The target was a DUF3806 domain-containing protein from Bacteroidota.

Target sequence: MGFFNRKKKQEEEEQPKKSTPEQKETLDEFAQQMSDAAEACADHFKGRYGVLDFSERSLQIVDTILEDASDFYPEMEEAQQQWIVSSVGSYIFEVARRNFGGKYFWFDQRAQPILVTGQPRFEISIVVFDKVAGRLTNGKEDNIPYFFEGYAERVRKAKDGDRATIV

Starting minibinder sequence: MSESKLEEVRRAMEAFKSAGSNPEELRRFLEEFGPDSILEAFKELMREAKTPEEKMMVHLFMIAVLIEALGDEFDAAPRRRR

Predicted starting complex, target first:
Amino acid sequence: MGFFNRKKKQEEEEQPKKSTPEQKETLDEFAQQMSDAAEACADHFKGRYGVLDFSERSLQIVDTILEDASDFYPEMEEAQQQWIVSSVGSYIFEVARRNFGGKYFWFDQRAQPILVTGQPRFEISIVVFDKVAGRLTNGKEDNIPYFFEGYAERVRKAKDGDRATIV
Amino acid sequence: MSESKLEEVRRAMEAFKSAGSNPEELRRFLEEFGPDSILEAFKELMREAKTPEEKMMVHLFMIAVLIEALGDEFDAAPRRRR
């Protein structure tokens, strides 16, 4: 699967299967786009809510943003609803990726991105956009710092072969 | 949504895949088509996507459009009324 590269160069000796990260070690395409979205989110809320520095602690600020928004979310137009879920969710995803690593994949079961951390030794995944939407509709029982702590602890204690999806 | 509008969104998505977001182009989409039309286009593009990678790219493009083109006009908590 990862053997087929898009820019198959003509040299056939054994280095062509750099199915591992490309030599440049750049972020993959999906991670770059999620990172750009998360940076925009941090910039957007900085003036009113404080510095979003991609630390786990900054998720307290995220929870405050969502608490404030939850009073108005049911009345928002669909585009505004999607905007806040996308913005804040992108930030939470990047807190996870920047602190614990991982790669983004499409999760057909929920029709949204997930981050899978630990490959190839283990696969601890986090589902973020649904949780953000839940925080906006269900309130404090979907507390973001508490949710994220569950994921973070699972990653820190992961053993080879562990697989779990944190929802 | 008209076919010409959807084709324009497809073209922007192809540019996004190769070069990342273009704030000026995304903002022009919002000004010309409005957020509801743009969301409808994303739903159509998602229906057309066949592989997980295509679906991921449509979703990331949607996020980029919403954040780059619409973020300045959205507020998480509307101002108080009097």

All structures and outcomes described here were computational predictions, and none was confirmed by experiment.

The first candidate, P52A+I67A+F74Y, left predicted affinity about unchanged. In the binder's fourth helix, Ala52 lay against target Trp106 as proline had, whereas Ala67 lost the packing of isoleucine against target Ala37 and Ser87. Tyr74 kept the phenylalanine's contacts with target Ala79, Gln80 and Trp83 and added a backbone hydrogen bond to His44. Losses and gains may have offset each other, and the starting sequence remained the working design.

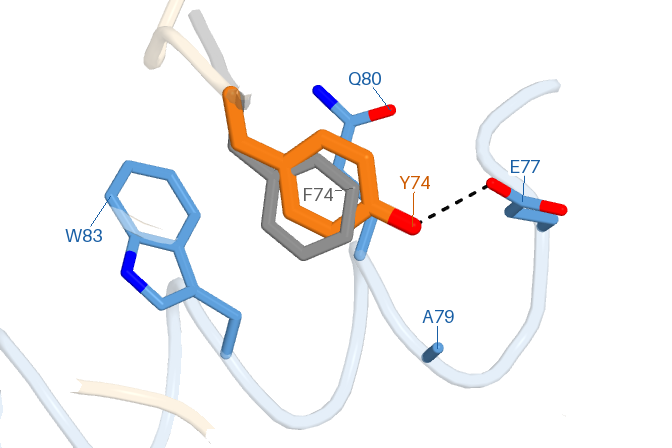
F74Y beside target Ala79, Gln80 and Trp83, with the old side chain in gray, the new one in orange and target residues in blue. Dashes in these pictures mark polar contacts in a single prediction; only those that persist from model to model count as bonds in the text.

With M56K+G71A+A77L, computed binding went down sharply. Binder Met56 had occupied a largely aromatic pocket formed by target Phe30, Tyr104, Phe105, Trp106 and Pro113. Farther along the same helix, the Gly71 backbone had hydrogen-bonded to target His44, and Ala77 had touched target Phe72. The candidate could not be placed reliably, so its new contacts were unknown. Burying a charged lysine in the pocket was a plausible cause, although the other replacements could have contributed.

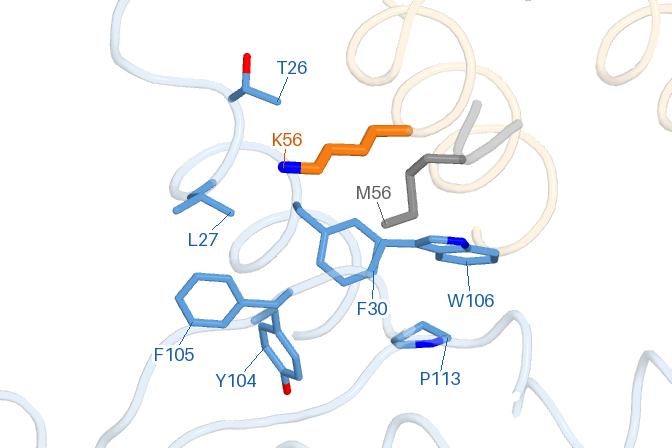
M56K among target Phe30, Tyr104, Phe105, Trp106 and Pro113.

L39Q+M56Q+L60Q was predicted to be very harmful. Besides altering the pocket residue, it removed third-helix Leu39, which had rested on target Glu78 and Ala79, and fourth-helix Leu60, which had met target Phe30, Gln33 and Met34. No dependable binding arrangement emerged. Glutamine is similar in size to the residues it replaced, so the likelier problem was its polar amide, which is costly to bury without hydrogen-bond partners.

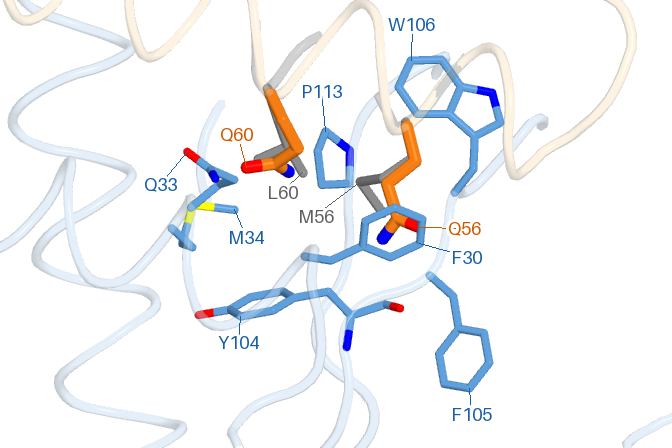
M56Q+L60Q laid onto the earlier design's pose, near target Phe30, Gln33, Met34 and Trp106.

P35W+M56L+M57H was predicted to be harmless but offered no advantage, and it was not kept. Binder Leu56 reached the same pocket residues as methionine, suggesting that another sizable hydrophobic side chain could serve there. His57 retained the contact of Met57 with target Phe30 but not with Glu29. In the third helix, Trp35 settled against target Ala79, which proline had only grazed.

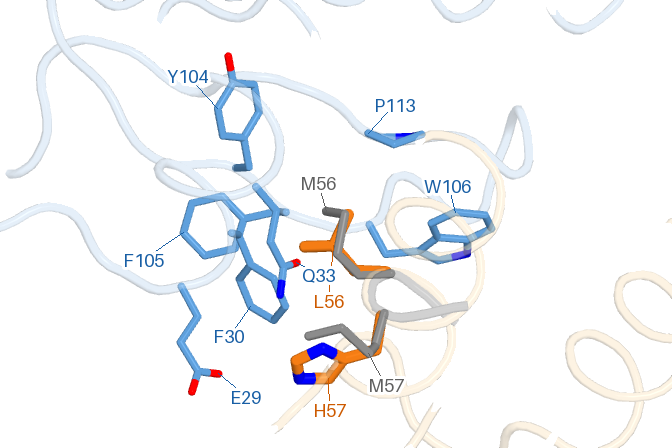
M56L+M57H with target Glu29, Phe30, Tyr104, Phe105 and Trp106.

For K43Y+H59S+I67Y, predicted affinity fell steeply. Third-helix Tyr43 exchanged the lysine's salt bridge to target Glu78 for a hydrogen bond and packing. Ser59 lost the histidine's contacts with target Trp106, Pro113 and Phe129, while the bulky Tyr67 met target Ala40 and Trp83 instead of Ala37 and Ser87. The binder shifted, and its residues 43 and 59 both touched target Phe4. Lost packing at 59 or crowding at 67 might have driven the move, but neither replacement was tested alone.

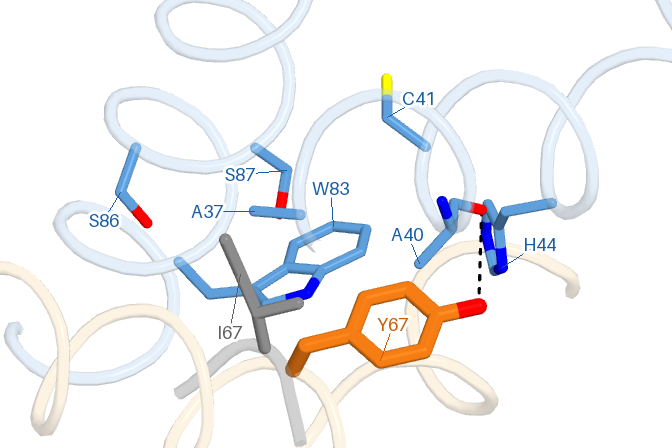
I67Y near target Ala37, Ala40, Trp83 and Ser87.

The single replacement F74L made little difference to computed binding. Leucine preserved the contacts with target Gln80 and Trp83 and gave up Ala79, while binder Leu70 came to rest on target Ala79 and Trp83. An aromatic ring thus appeared dispensable at position 74 in this setting, perhaps because the neighboring leucine compensated. The working design kept Phe74.

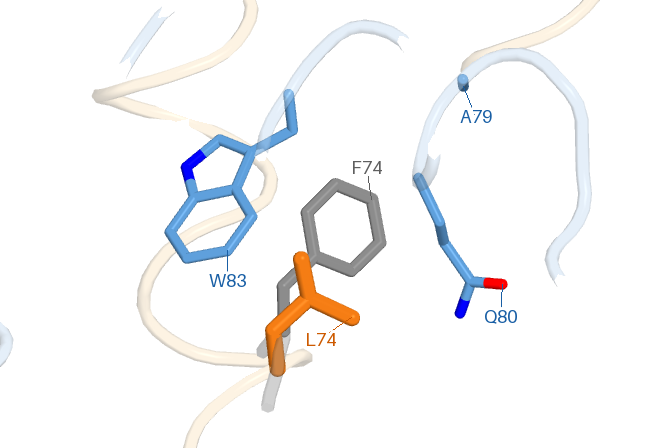
F74L next to target Ala79, Gln80 and Trp83.

K55R was computed to be neutral and was not adopted. At this fourth-helix position, arginine lay along target Trp106 and formed a salt bridge with target Asp108, just as lysine had. Both side chains carry a positive charge on a long stem, a suitable match for an aromatic ring beside an acid.

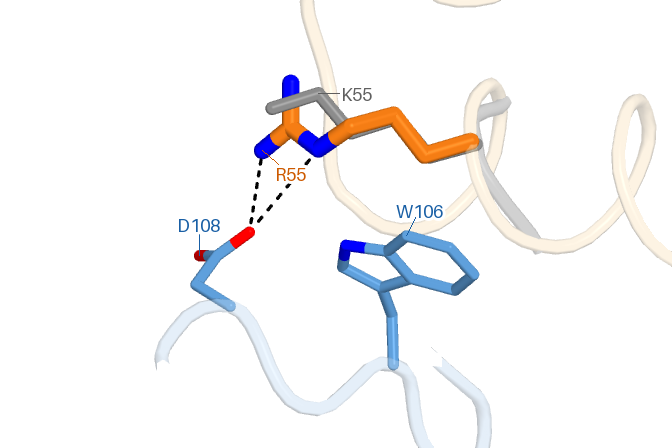
K55R with target Trp106 and Asp108.

With P52G+F74Y+P78V, predicted affinity rose, and this candidate became the working design. Binder Gly52 retained little of the proline's contact with target Trp106, and Val78 took over the packing against target Phe72. Tyr74 left target Ala79, kept Gln80 and Trp83, and reached the hydrophobic Met76 and Ile84. Binder Leu70 also replaced Leu66 in packing against target Trp83. The tyrosine's new seating may have helped, as may the removal of a proline from within the helix at 78. No replacement could be credited alone, particularly since F74Y had already appeared in a neutral candidate.

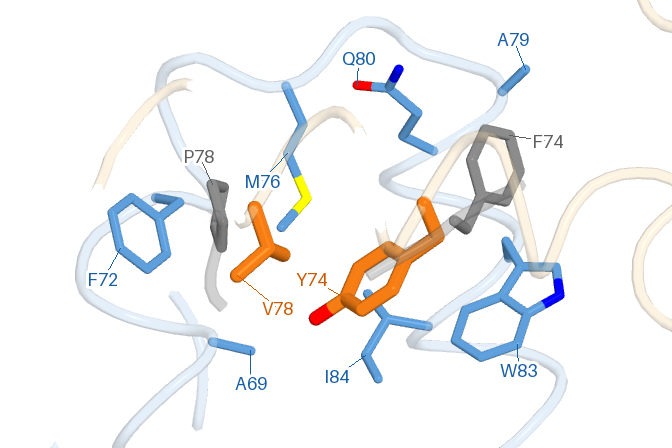
F74Y+P78V among target Phe72, Met76, Gln80, Trp83 and Ile84.

L39I+M56N+L66I was computed to be unfavorable relative to the new working design. Both isoleucines stayed engaged, with Ile39 adding target Gln82 and Ile66 lying against target Gln82 and Trp83. Asn56, however, held only Phe30 and Trp106 in the target pocket, and binder Glu53 lost its contact with Phe30. Poor filling of the pocket by a short, polar side chain was the most likely explanation.

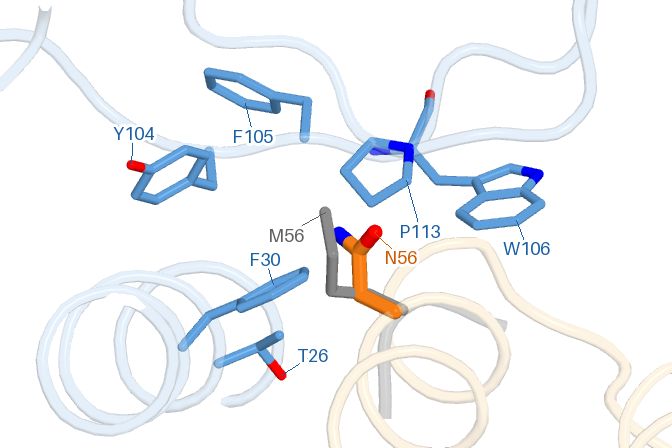
M56N with target Phe30, Tyr104, Phe105, Trp106 and Pro113.

G52M+G71V+D75Q produced a large drop in predicted affinity. In the working design, binder Asp75 formed a salt bridge with target Arg48 and a hydrogen bond with His44. Gly71 only brushed target His44 and Trp83, as Gly52 did Trp106. The candidate's placement was too uncertain to assign contacts. Neutral glutamine could not have preserved the salt bridge, and branched valine may have crowded a close approach between the chains, but the individual effects were unresolved.

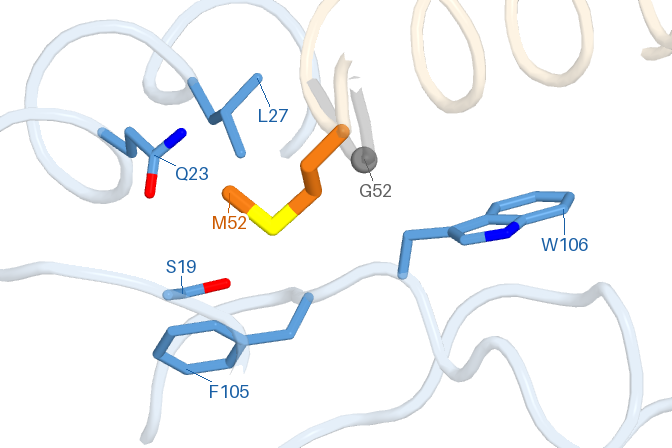
G52M near target Gln23, Leu27, Phe105 and Trp106.

M56S on its own was predicted to be severely harmful. Serine touched only target Phe30, abandoning Tyr104, Phe105, Trp106 and Pro113. The loss spread along the helix, as binder Glu53 and Met57 both separated from target Phe30 and Met57 also left Glu29. This candidate isolated the importance of position 56 and supported the inference that the pocket needed hydrophobic bulk.

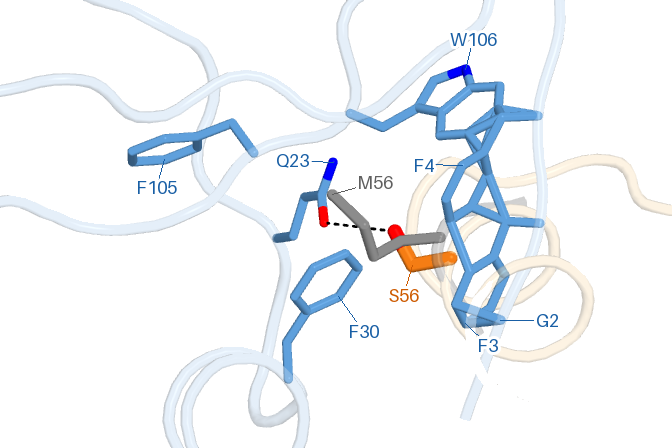
M56S with target Phe4, Phe30, Phe105 and Trp106.

After R81K, near the binder's C-terminus, computed binding stayed about level. Lysine leaned on target Phe72 as arginine had, and binder Leu70 picked up target Ala79. Either long, basic side chain seemed able to cover the aromatic ring, and Arg81 was retained.

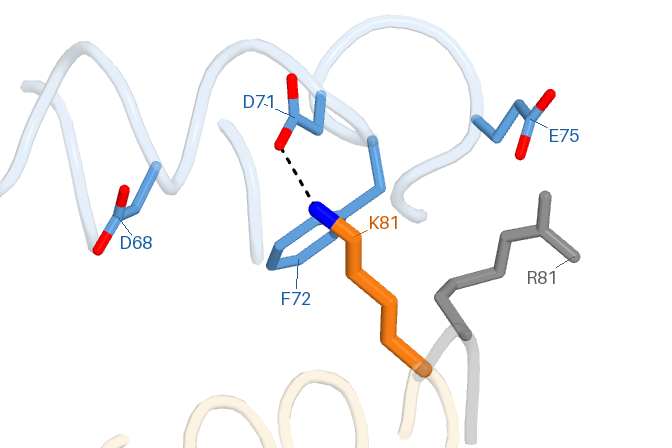
R81K beside target Asp68, Asp71, Phe72 and Glu75.

H59K was predicted to be harmless, with no gain to carry forward. Lysine maintained the histidine's contacts with target Trp106 and Pro113 and also reached Phe129. Elsewhere, binder Ala77 gained target Gln80, and binder Met57 lost target Glu29. The lysine's hydrocarbon stem probably stood in for the ring, implying that reach mattered more than aromatic character here.

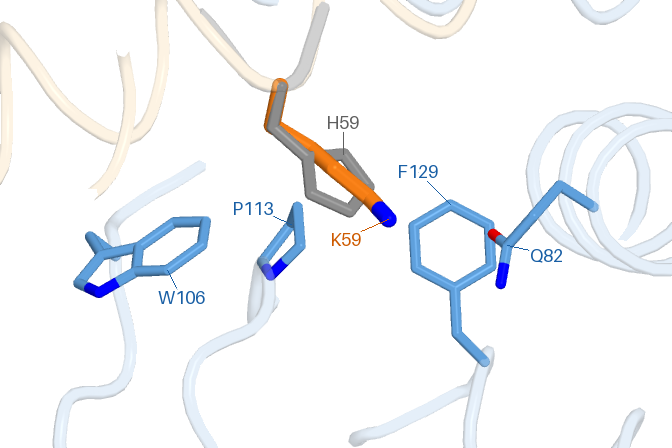
H59K near target Trp106, Pro113 and Phe129.

For K43Y+G71L+A77Y, computed binding went down. Tyr77 spread over target Phe72, Met76 and Gln80, where alanine had made scant contact, and Leu71 engaged target His44 through packing and a backbone hydrogen bond. However, binder Asp75 lost its own hydrogen bond to His44, and Tyr43 again replaced the salt bridge to target Glu78 with a hydrogen bond and packing. The polar losses may have outweighed the added packing, although the contacts did not single out a cause.

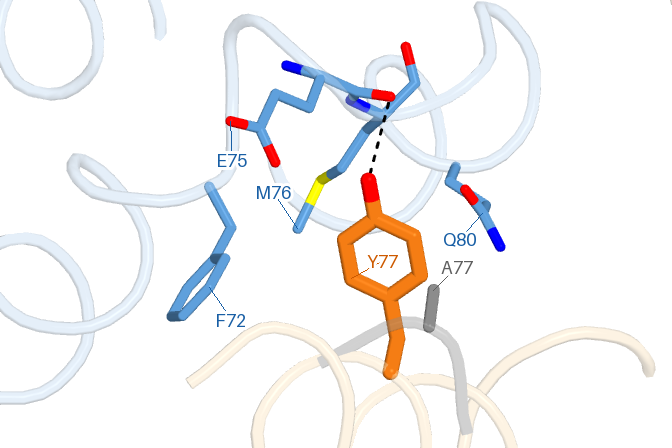
A77Y with target Phe72, Met76 and Gln80.

P35L was predicted to be helpful and entered the working design. In the third helix, Pro35 had by now been resting on target Ala79, whereas leucine made no persistent target contact. Binder Leu39 also released target Glu78 and Ala79, and binder Lys43 lost its salt bridge. Meanwhile, in the fourth helix, Ile67 gained target Ala40, and Leu70 gained target Ala79 and a backbone hydrogen bond to Gln80. The benefit therefore seemed indirect, possibly reflecting a change in the third helix that let the fourth sit more closely.

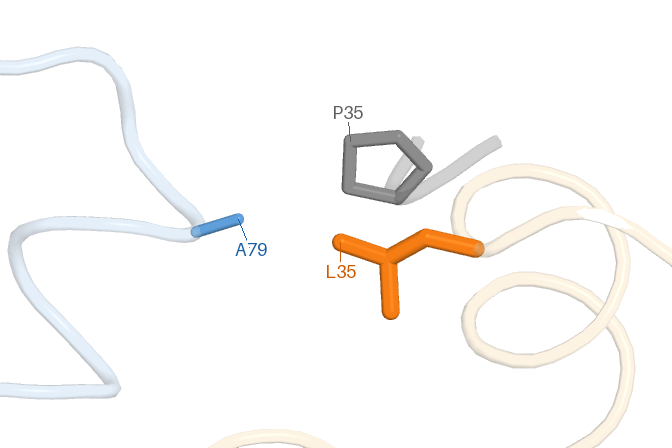
P35L and target Ala79.

The best design overall carried P35L+P52G+F74Y+P78V, with higher predicted affinity than the starting design and a confidently modelled interface.

Final sequence: MSESKLEEVRRAMEAFKSAGSNPEELRRFLEEFGLDSILEAFKELMREAKTGEEKMMVHLFMIAVLIEALGDEYDAAVRRRR

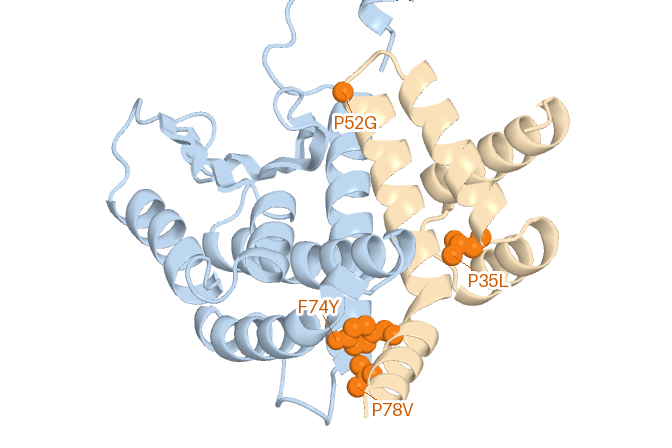
The whole final complex, with the target in pale blue, the binder in pale orange and side chains that differ from the start as orange spheres.

Taken together, the predictions favored a binder that laid one long helix across the target, anchored by methionine or a similar hydrophobe such as leucine at position 56, in the pocket around target Phe30 and Trp106. Binder Leu60, Ile63, Ile67 and Leu70 continued the nonpolar face, although their individual contributions were not isolated. Position 74 suited a substantial hydrophobic or aromatic side chain near target Trp83, and the final tyrosine also reached target Phe45, Ala69, Phe72, Met76 and Ile84. Around this core, the predictions were consistent with lysine or arginine at 55 for target Asp108, histidine or lysine at 59 for target Trp106, and aspartate at 75 for target His44 and Arg48. The third helix's contacts with target Glu78 and Ala79 appeared expendable. The clearest thing to avoid was a small or polar residue at 56. Enlarging Gly71, shortening residue 59, placing tyrosine at 43 or 67, and neutralizing Asp75 also warranted caution, though each was seen only alongside other replacements in candidates computed to be unfavorable.